A tyrosine on one helix of a Campylobacter tetratricopeptide repeat protein marked the site addressed here, a largely nonpolar patch with charged residues nearby. All structures and binding outcomes below were predicted, and none was measured.

Target sequence: MQKDLMSCYAGFGDTLYKMGDFNGAYVKHAVAFGICEEVFGTDGVNLLRAKYYALMAGDLAGLGNKKEALQNYEKALKIANKILEKNGDKHAKSLKAELESKIKEL

Starting nanobody sequence: EVQLVESGGGLVQPGGSLTLSCAASGFTFSSFFMAWYRQAPGKKRELVAYIFSDGNTDYMKSVKGRFTISRDNAKNSVYLQMNSLRAEDTAVYYCAAFERPDPRWYWGQGTLVTVSS

Predicted complex (target, then binder):
């Protein structure tokens, strides 16, 4: 139930992002991030937390806040690297590649 | 440290009005977006309204046209004017702030609004 609500807010944020409403997208992604912290804790090392840093970074980039976007992409990248070092997770590897591409485009 | 203190909750009849206030301290108020959430008994917390530092706002569908969020940067305060209250608006209302550039939610302790005959 909380995980379903988290996914709904994330999807709403993604839709707003595609429409160019980066402020609205940022709010919805921040809501999903808060649910993620309630479920997994505030300092968890998991792919969902990395995903939400990346989503908020994309929203910030859309707002023209390149420095803050980079800071959030780097937080996501740090998590992805920790997961890769621990167990070589293929989803963490894919996320890392995506993040590196996004950082390069800033 | 960040502190958010809500006030203005109480018992009101259906169709009535209340104004909730949130006094904020411990951060640069003008750099945050602020929100009101609510949580009814046995339900999960839901976003009610939010306001950016530039004054832009939005609302959940069920309260749009009835509730108004506003802020007073000089007083470090956020308000929720609630009109045409209904039984389903009964909940604990929380003031919340989302910090940048290090993403983090901060929460008040909540103020109870009861809408009952």
């Amino acid at each position: 139930m909380q995980k379903d609500l988290m996914s709904c807010y994330a999807g709403f944020g993604d839709t707003l992002y595609k429409m160019g409403d980066f402020n609205g997208a940022y709010v919805k992604h921040a809501v999903a991030f808060g649910i993620c912290e309630e479920v997994f804790g505030t300092d968890g090392v998991n792919l969902l937390r990395a995903k939400y840093y990346a989503l908020m970074a994309g929203d910030l980039a859309g707002l023209g806040n390149k420095k803050e976007a980079l800071q959030n992409y780097e937080k996501a990248l740090k998590i992805a690297n920790k997961i890769l070092e621990k167990n070589g997770d293929k989803h963490a590897k894919s996320l890392k590649a995506e993040l590196e591409s996004k950082i390069k485009e800033l | 440290e960040v502190q958010l203190v809500e006030s203005g909750g109480g018992l009101v009849q259906p169709g009535g009005s209340l104004t909730l206030s949130c006094a904020a301290s411990g951060f640069t108020f003008s750099s945050f977006f602020m929100a009101w959430y609510r949580q009814a008994p046995g339900k999960k917390r839901e976003l009610v309204a939010y306001i950016f530092s530039d004054g832009n706002t939005d609302y959940m569908k069920s309260v749009k046209g009835r509730f108004t969020i506003s802020r007073d940067n000089a007083k470090n305060s956020v308000y929720l004017q609630m009109n045409s209250l209904r039984a389903e608006d009964t909940a604990v209302y929380y003031c919340a702030a989302f910090e940048r550039p290090d993403p983090r939610w901060y929460w008040g302790q909540g103020t109870l609004v009861t809408v009952s005959s």

Numbering is sequential along each chain rather than by an antibody scheme, and residues belong to the nanobody unless marked as the target's. In the starting model, F33 of CDR1 and Y50 and F52 of CDR2 gathered around target V27, next to that tyrosine, target Y26. CDR3 laid F98, P103 and W105 across the adjoining helical surface, while R45, R100 and D102 formed salt bridges with target E38, E68 and K75, respectively. Each step mutated the template, meaning the best design up to that point.

Predicted affinity for the R100T variant fell sharply. R100 had rested against target Y26 while pairing with target E68. Threonine is short and uncharged, so it could probably do neither, and the variant could not be placed reliably on the target. The starting design remained the template.

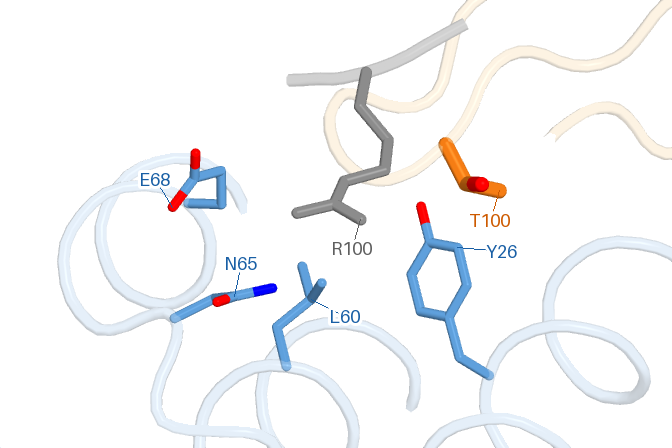
R100T is shown with the old side chain in gray, the new one in orange, and target Y26, L60, N65 and E68 in blue. These views use one predicted model apiece and draw its polar contacts as dashes; the description keeps to bonds found in a majority of the models.

With Y50I, the nanobody was predicted to bind far less readily. The Y50 ring had lain against target V27, whereas the variant had no dependable binding mode. Isoleucine is hydrophobic but may lack the reach and flat face of tyrosine. Y50 was retained.

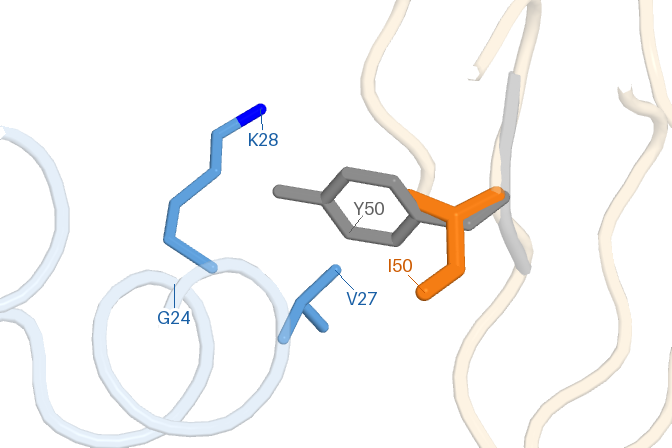
Y50I is overlaid on the template's pose beside target G24, V27 and K28.

E99D/R100P/P101A was computed to give a gain in affinity. The salt bridge from position 100 to target E68 disappeared, and the P100 backbone instead formed a hydrogen bond with target N72. P101 had packed against target E68 and Q71, whereas A101 only grazed these and target N72. Position 99 made no lasting contact before or after. Elsewhere, F52 gained target Y26 and K44 lost target M1. Shifting the proline may have set the loop in a more suitable shape, although no mutation could be credited individually. This variant became the template.

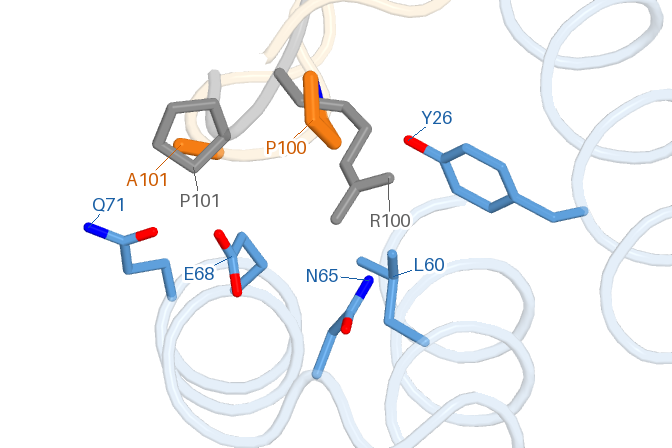
R100P and P101A are shown with target Y26, L60, N65, E68 and Q71.

Modelled binding of the N56S/A101S/D102T variant was severely impaired. N56 and A101 had only brushed the target, but D102 had formed a salt bridge with target K75. Loss of that charge was a plausible cause, though the mutations were not separated and the new complex was too uncertain to interpret. None was kept.

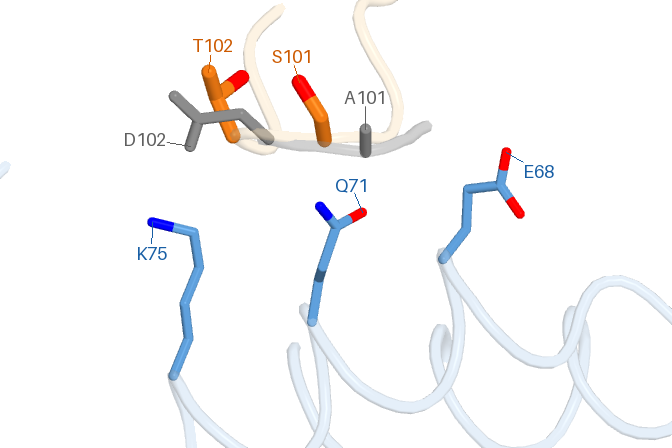
A101S and D102T are overlaid on the template's pose near target E68, Q71 and K75.

For N56V/F98W/P103S, predicted affinity dropped steeply. Whereas N56 had scarcely reached target N23, F98 had nestled among target Y26, A30, F33 and M56, and P103 against target F33, Y53, M56, N72 and K75. No reliable complex emerged. Tryptophan may have been too bulky, or serine too polar and flexible, for these neighboring sites. The template was unchanged.

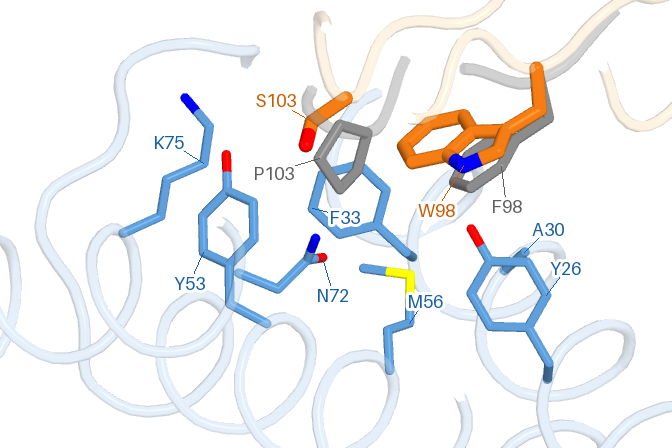
F98W and P103S are overlaid on the template's pose among target Y26, A30, F33, Y53 and M56.

Carrying F98L/A101G/P103A, the nanobody was expected to bind much less readily. The mutations trimmed both residues that had covered target F33 and M56 and placed a flexible glycine between them. Reduced packing, a looser loop or both could explain why no well-defined interface formed. The variant was discarded.

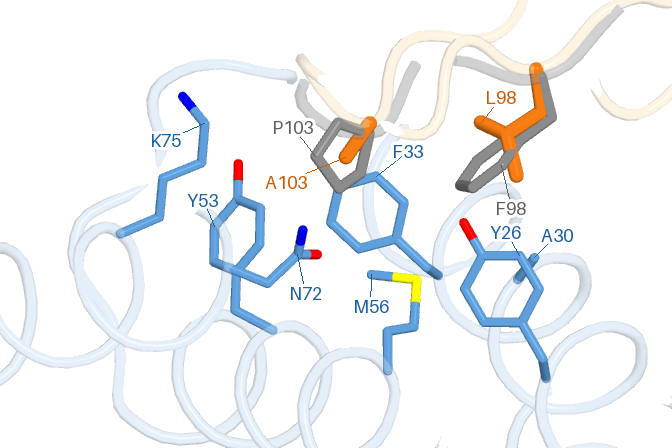
P103A and F98L are overlaid on the template's pose among target Y26, A30, F33, Y53 and M56.

W105Q brought a large computed loss in affinity. W105 had both leaned on target A30 and hydrogen-bonded to its backbone, but the glutamine variant had no trustworthy placement. Glutamine can also donate a hydrogen bond, which suggested that the broad, rigid indole ring mattered as well. W105 was retained.

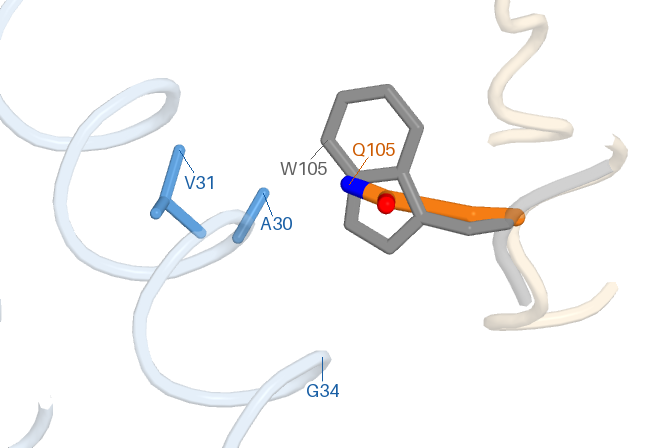
W105Q is overlaid on the template's pose beside target A30, V31 and G34.

In predicted binding, the Y50L variant was strongly impaired. As with isoleucine, the contact between Y50 and target V27 gave way to an uncertain complex. A differently branched aliphatic side chain thus appeared no better a substitute for the ring, and the template kept its tyrosine.

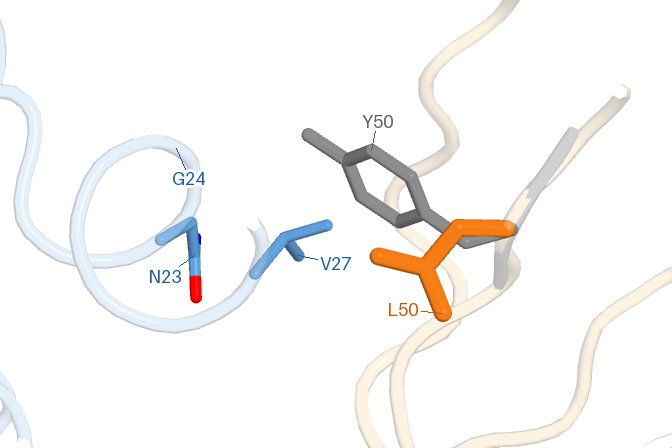
Y50L is overlaid on the template's pose beside target N23, G24 and V27.

Predicted affinity for P103G went down markedly. Glycine removed the ring that had fitted against target F33, Y53 and M56, and it also freed the backbone. Either effect could have left the variant without a convincing bound arrangement. The mutation was not carried forward.

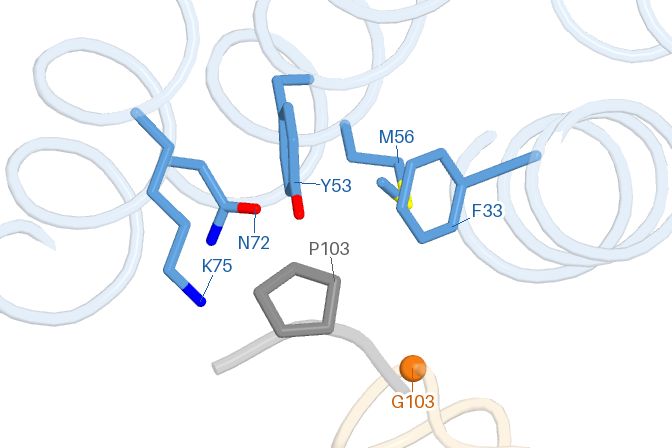
P103G is shown with target F33, Y53, M56, N72 and K75.

With Y50M/F98M/P100S, the modelled nanobody bound far less readily. Flexible methionines replaced the rings at target V27 and at the patch around target A30, while serine released the constrained backbone that had bonded to target N72. The new contacts could not be established, nor the loss assigned to one mutation. The template stood.

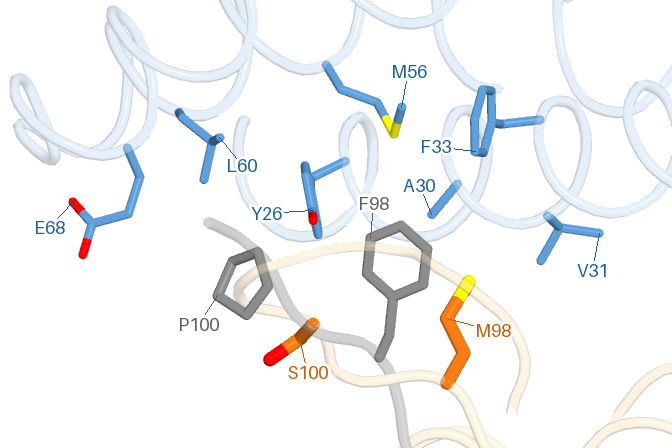
F98M and P100S are shown with target Y26, A30, F33, M56, L60 and E68.

T57S registered as a gain in predicted affinity. Neither threonine nor serine at this CDR2 position touched the target consistently, although neighboring N56 now packed against target N23. Removing a methyl group may have let the loop settle differently, but direct contacts did not explain the result. The variant became the template.

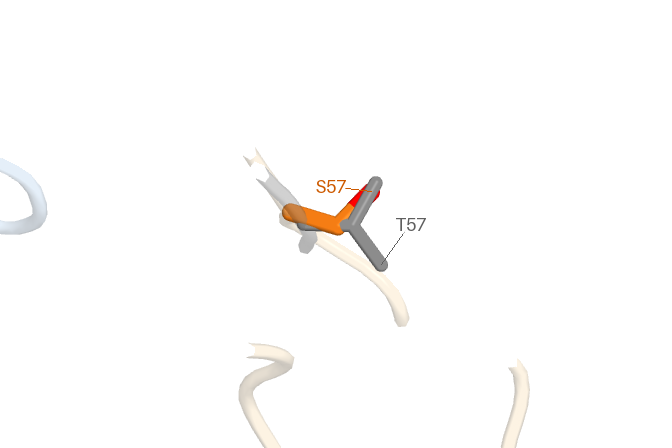
T57S is shown with no target residue near enough to be drawn.

Computed binding of the P103H variant was greatly weakened. Proline had sat closely against target Y53, M56 and their neighbors, where the larger, more polar histidine ring probably fitted poorly and no longer restrained the loop. No credible complex was obtained, and P103 stayed.

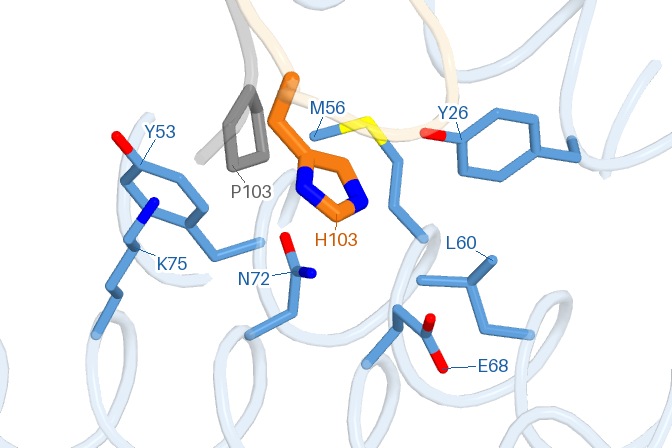
P103H is shown with target Y26, Y53, M56, L60, E68, N72 and K75.

Predicted affinity for the F33L variant rose. In CDR1, F33 had contacted target Y26, V27 and A30, whereas L33 touched only target V27. P100 also lost a contact with target Y26, as did W105 with target V31. The sparser contacts did not account for the gain, though a smaller nonpolar side chain may have relieved crowding. F33L was incorporated into the template.

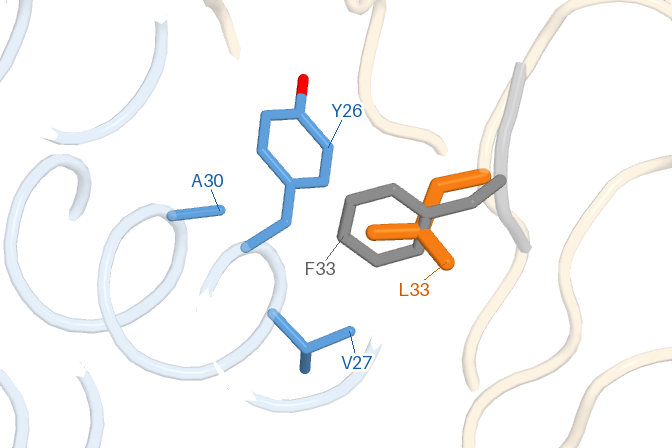
The nanobody mutation F33L is shown with target Y26, V27 and A30.

Bearing F52Y, the nanobody was predicted to bind much less readily. F52 had packed against target N23, Y26 and V27. Y52 kept the first two, lost target V27, and instead touched target L63 and hydrogen-bonded to target N65. Accommodating the hydroxyl may have drawn the ring away from a more valuable nonpolar contact. F52 was retained.

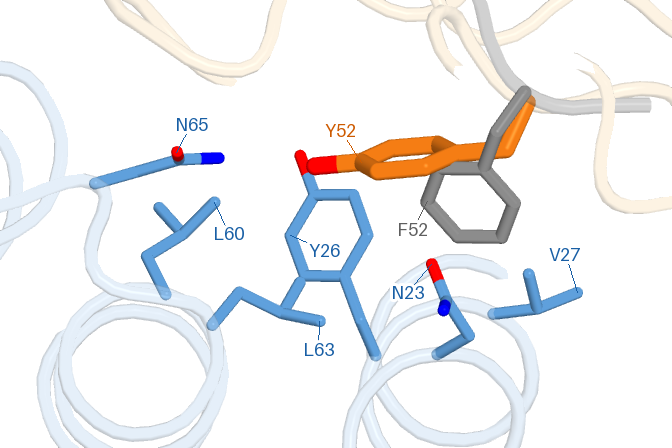
F52Y is shown with target N23, Y26, V27, L60, L63 and N65.

P103N amounted to a heavy loss in computed affinity. The proline's packing around target F33, Y53 and M56 was replaced by no interpretable interface. Like glycine and histidine, asparagine presumably could not supply compact nonpolar bulk on a fixed backbone. The mutation was set aside.

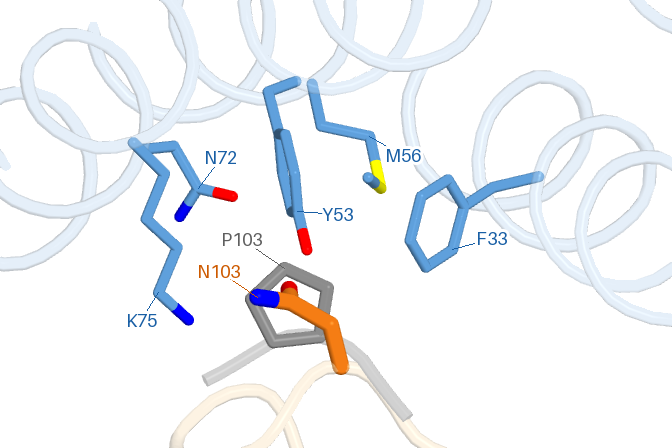
P103N is shown with target F33, Y53, M56, N72 and K75.

Modelled binding of the W105V variant was badly impaired. The valine side chain could not reproduce the hydrogen bond from W105 to the backbone of target A30 and offered less surface for packing, and the complex was poorly defined. Together with W105Q, this suggested that neither a donor nor a nonpolar group was enough alone. The template kept W105.

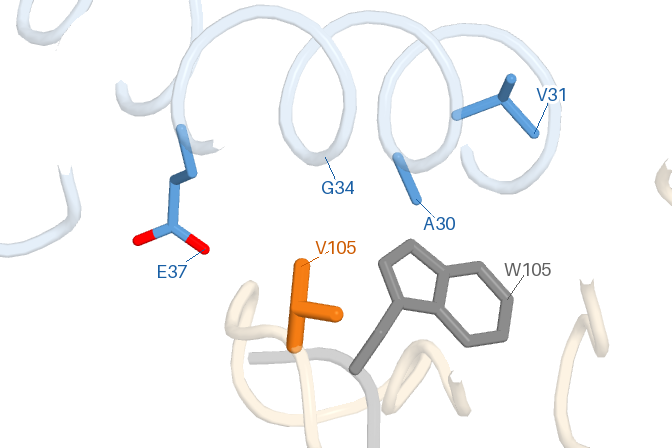
W105V is shown with target A30, V31, G34 and E37.

The best design overall was F33L/T57S/E99D/R100P/P101A, which had a confidently modelled interface and was predicted to bind far better than the starting nanobody.

Final sequence: EVQLVESGGGLVQPGGSLTLSCAASGFTFSSFLMAWYRQAPGKKRELVAYIFSDGNSDYMKSVKGRFTISRDNAKNSVYLQMNSLRAEDTAVYYCAAFDPADPRWYWGQGTLVTVSS

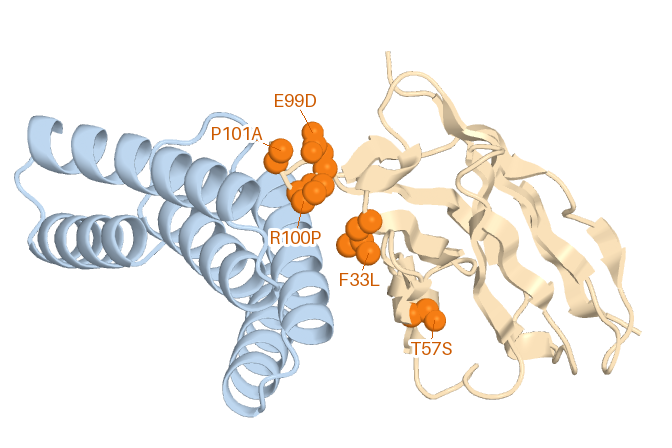
The final complex is shown with the target in pale blue, the nanobody in pale orange, and side chains that differ from the start as orange spheres.

Taken together, the predictions favored a binder that covered the target's nonpolar helical surface with rings held on a constrained CDR3. The core appeared to comprise F98 against target Y26, A30, F33 and M56, the compact P103 against target F33, Y53 and M56, and W105 both packing and hydrogen-bonding at target A30. Around target V27, the preferred residues were tyrosine at position 50, phenylalanine at 52 and the smaller leucine at 33. Polar contacts completed the interface, with R45 paired to target E38, D102 to target K75, and the P100 backbone to target N72. Serine was preferred at position 57, apparently indirectly. The evidence for F98 and D102 came only from combined mutations, and R45 was never varied.

The predictions disfavored aliphatic residues at position 50, a hydroxyl on the ring at 52, and every tested replacement of P103 or W105. Giving up the salt bridge to target E68 was costly with threonine at position 100, and was favored only when proline arrived there together with D99 and A101.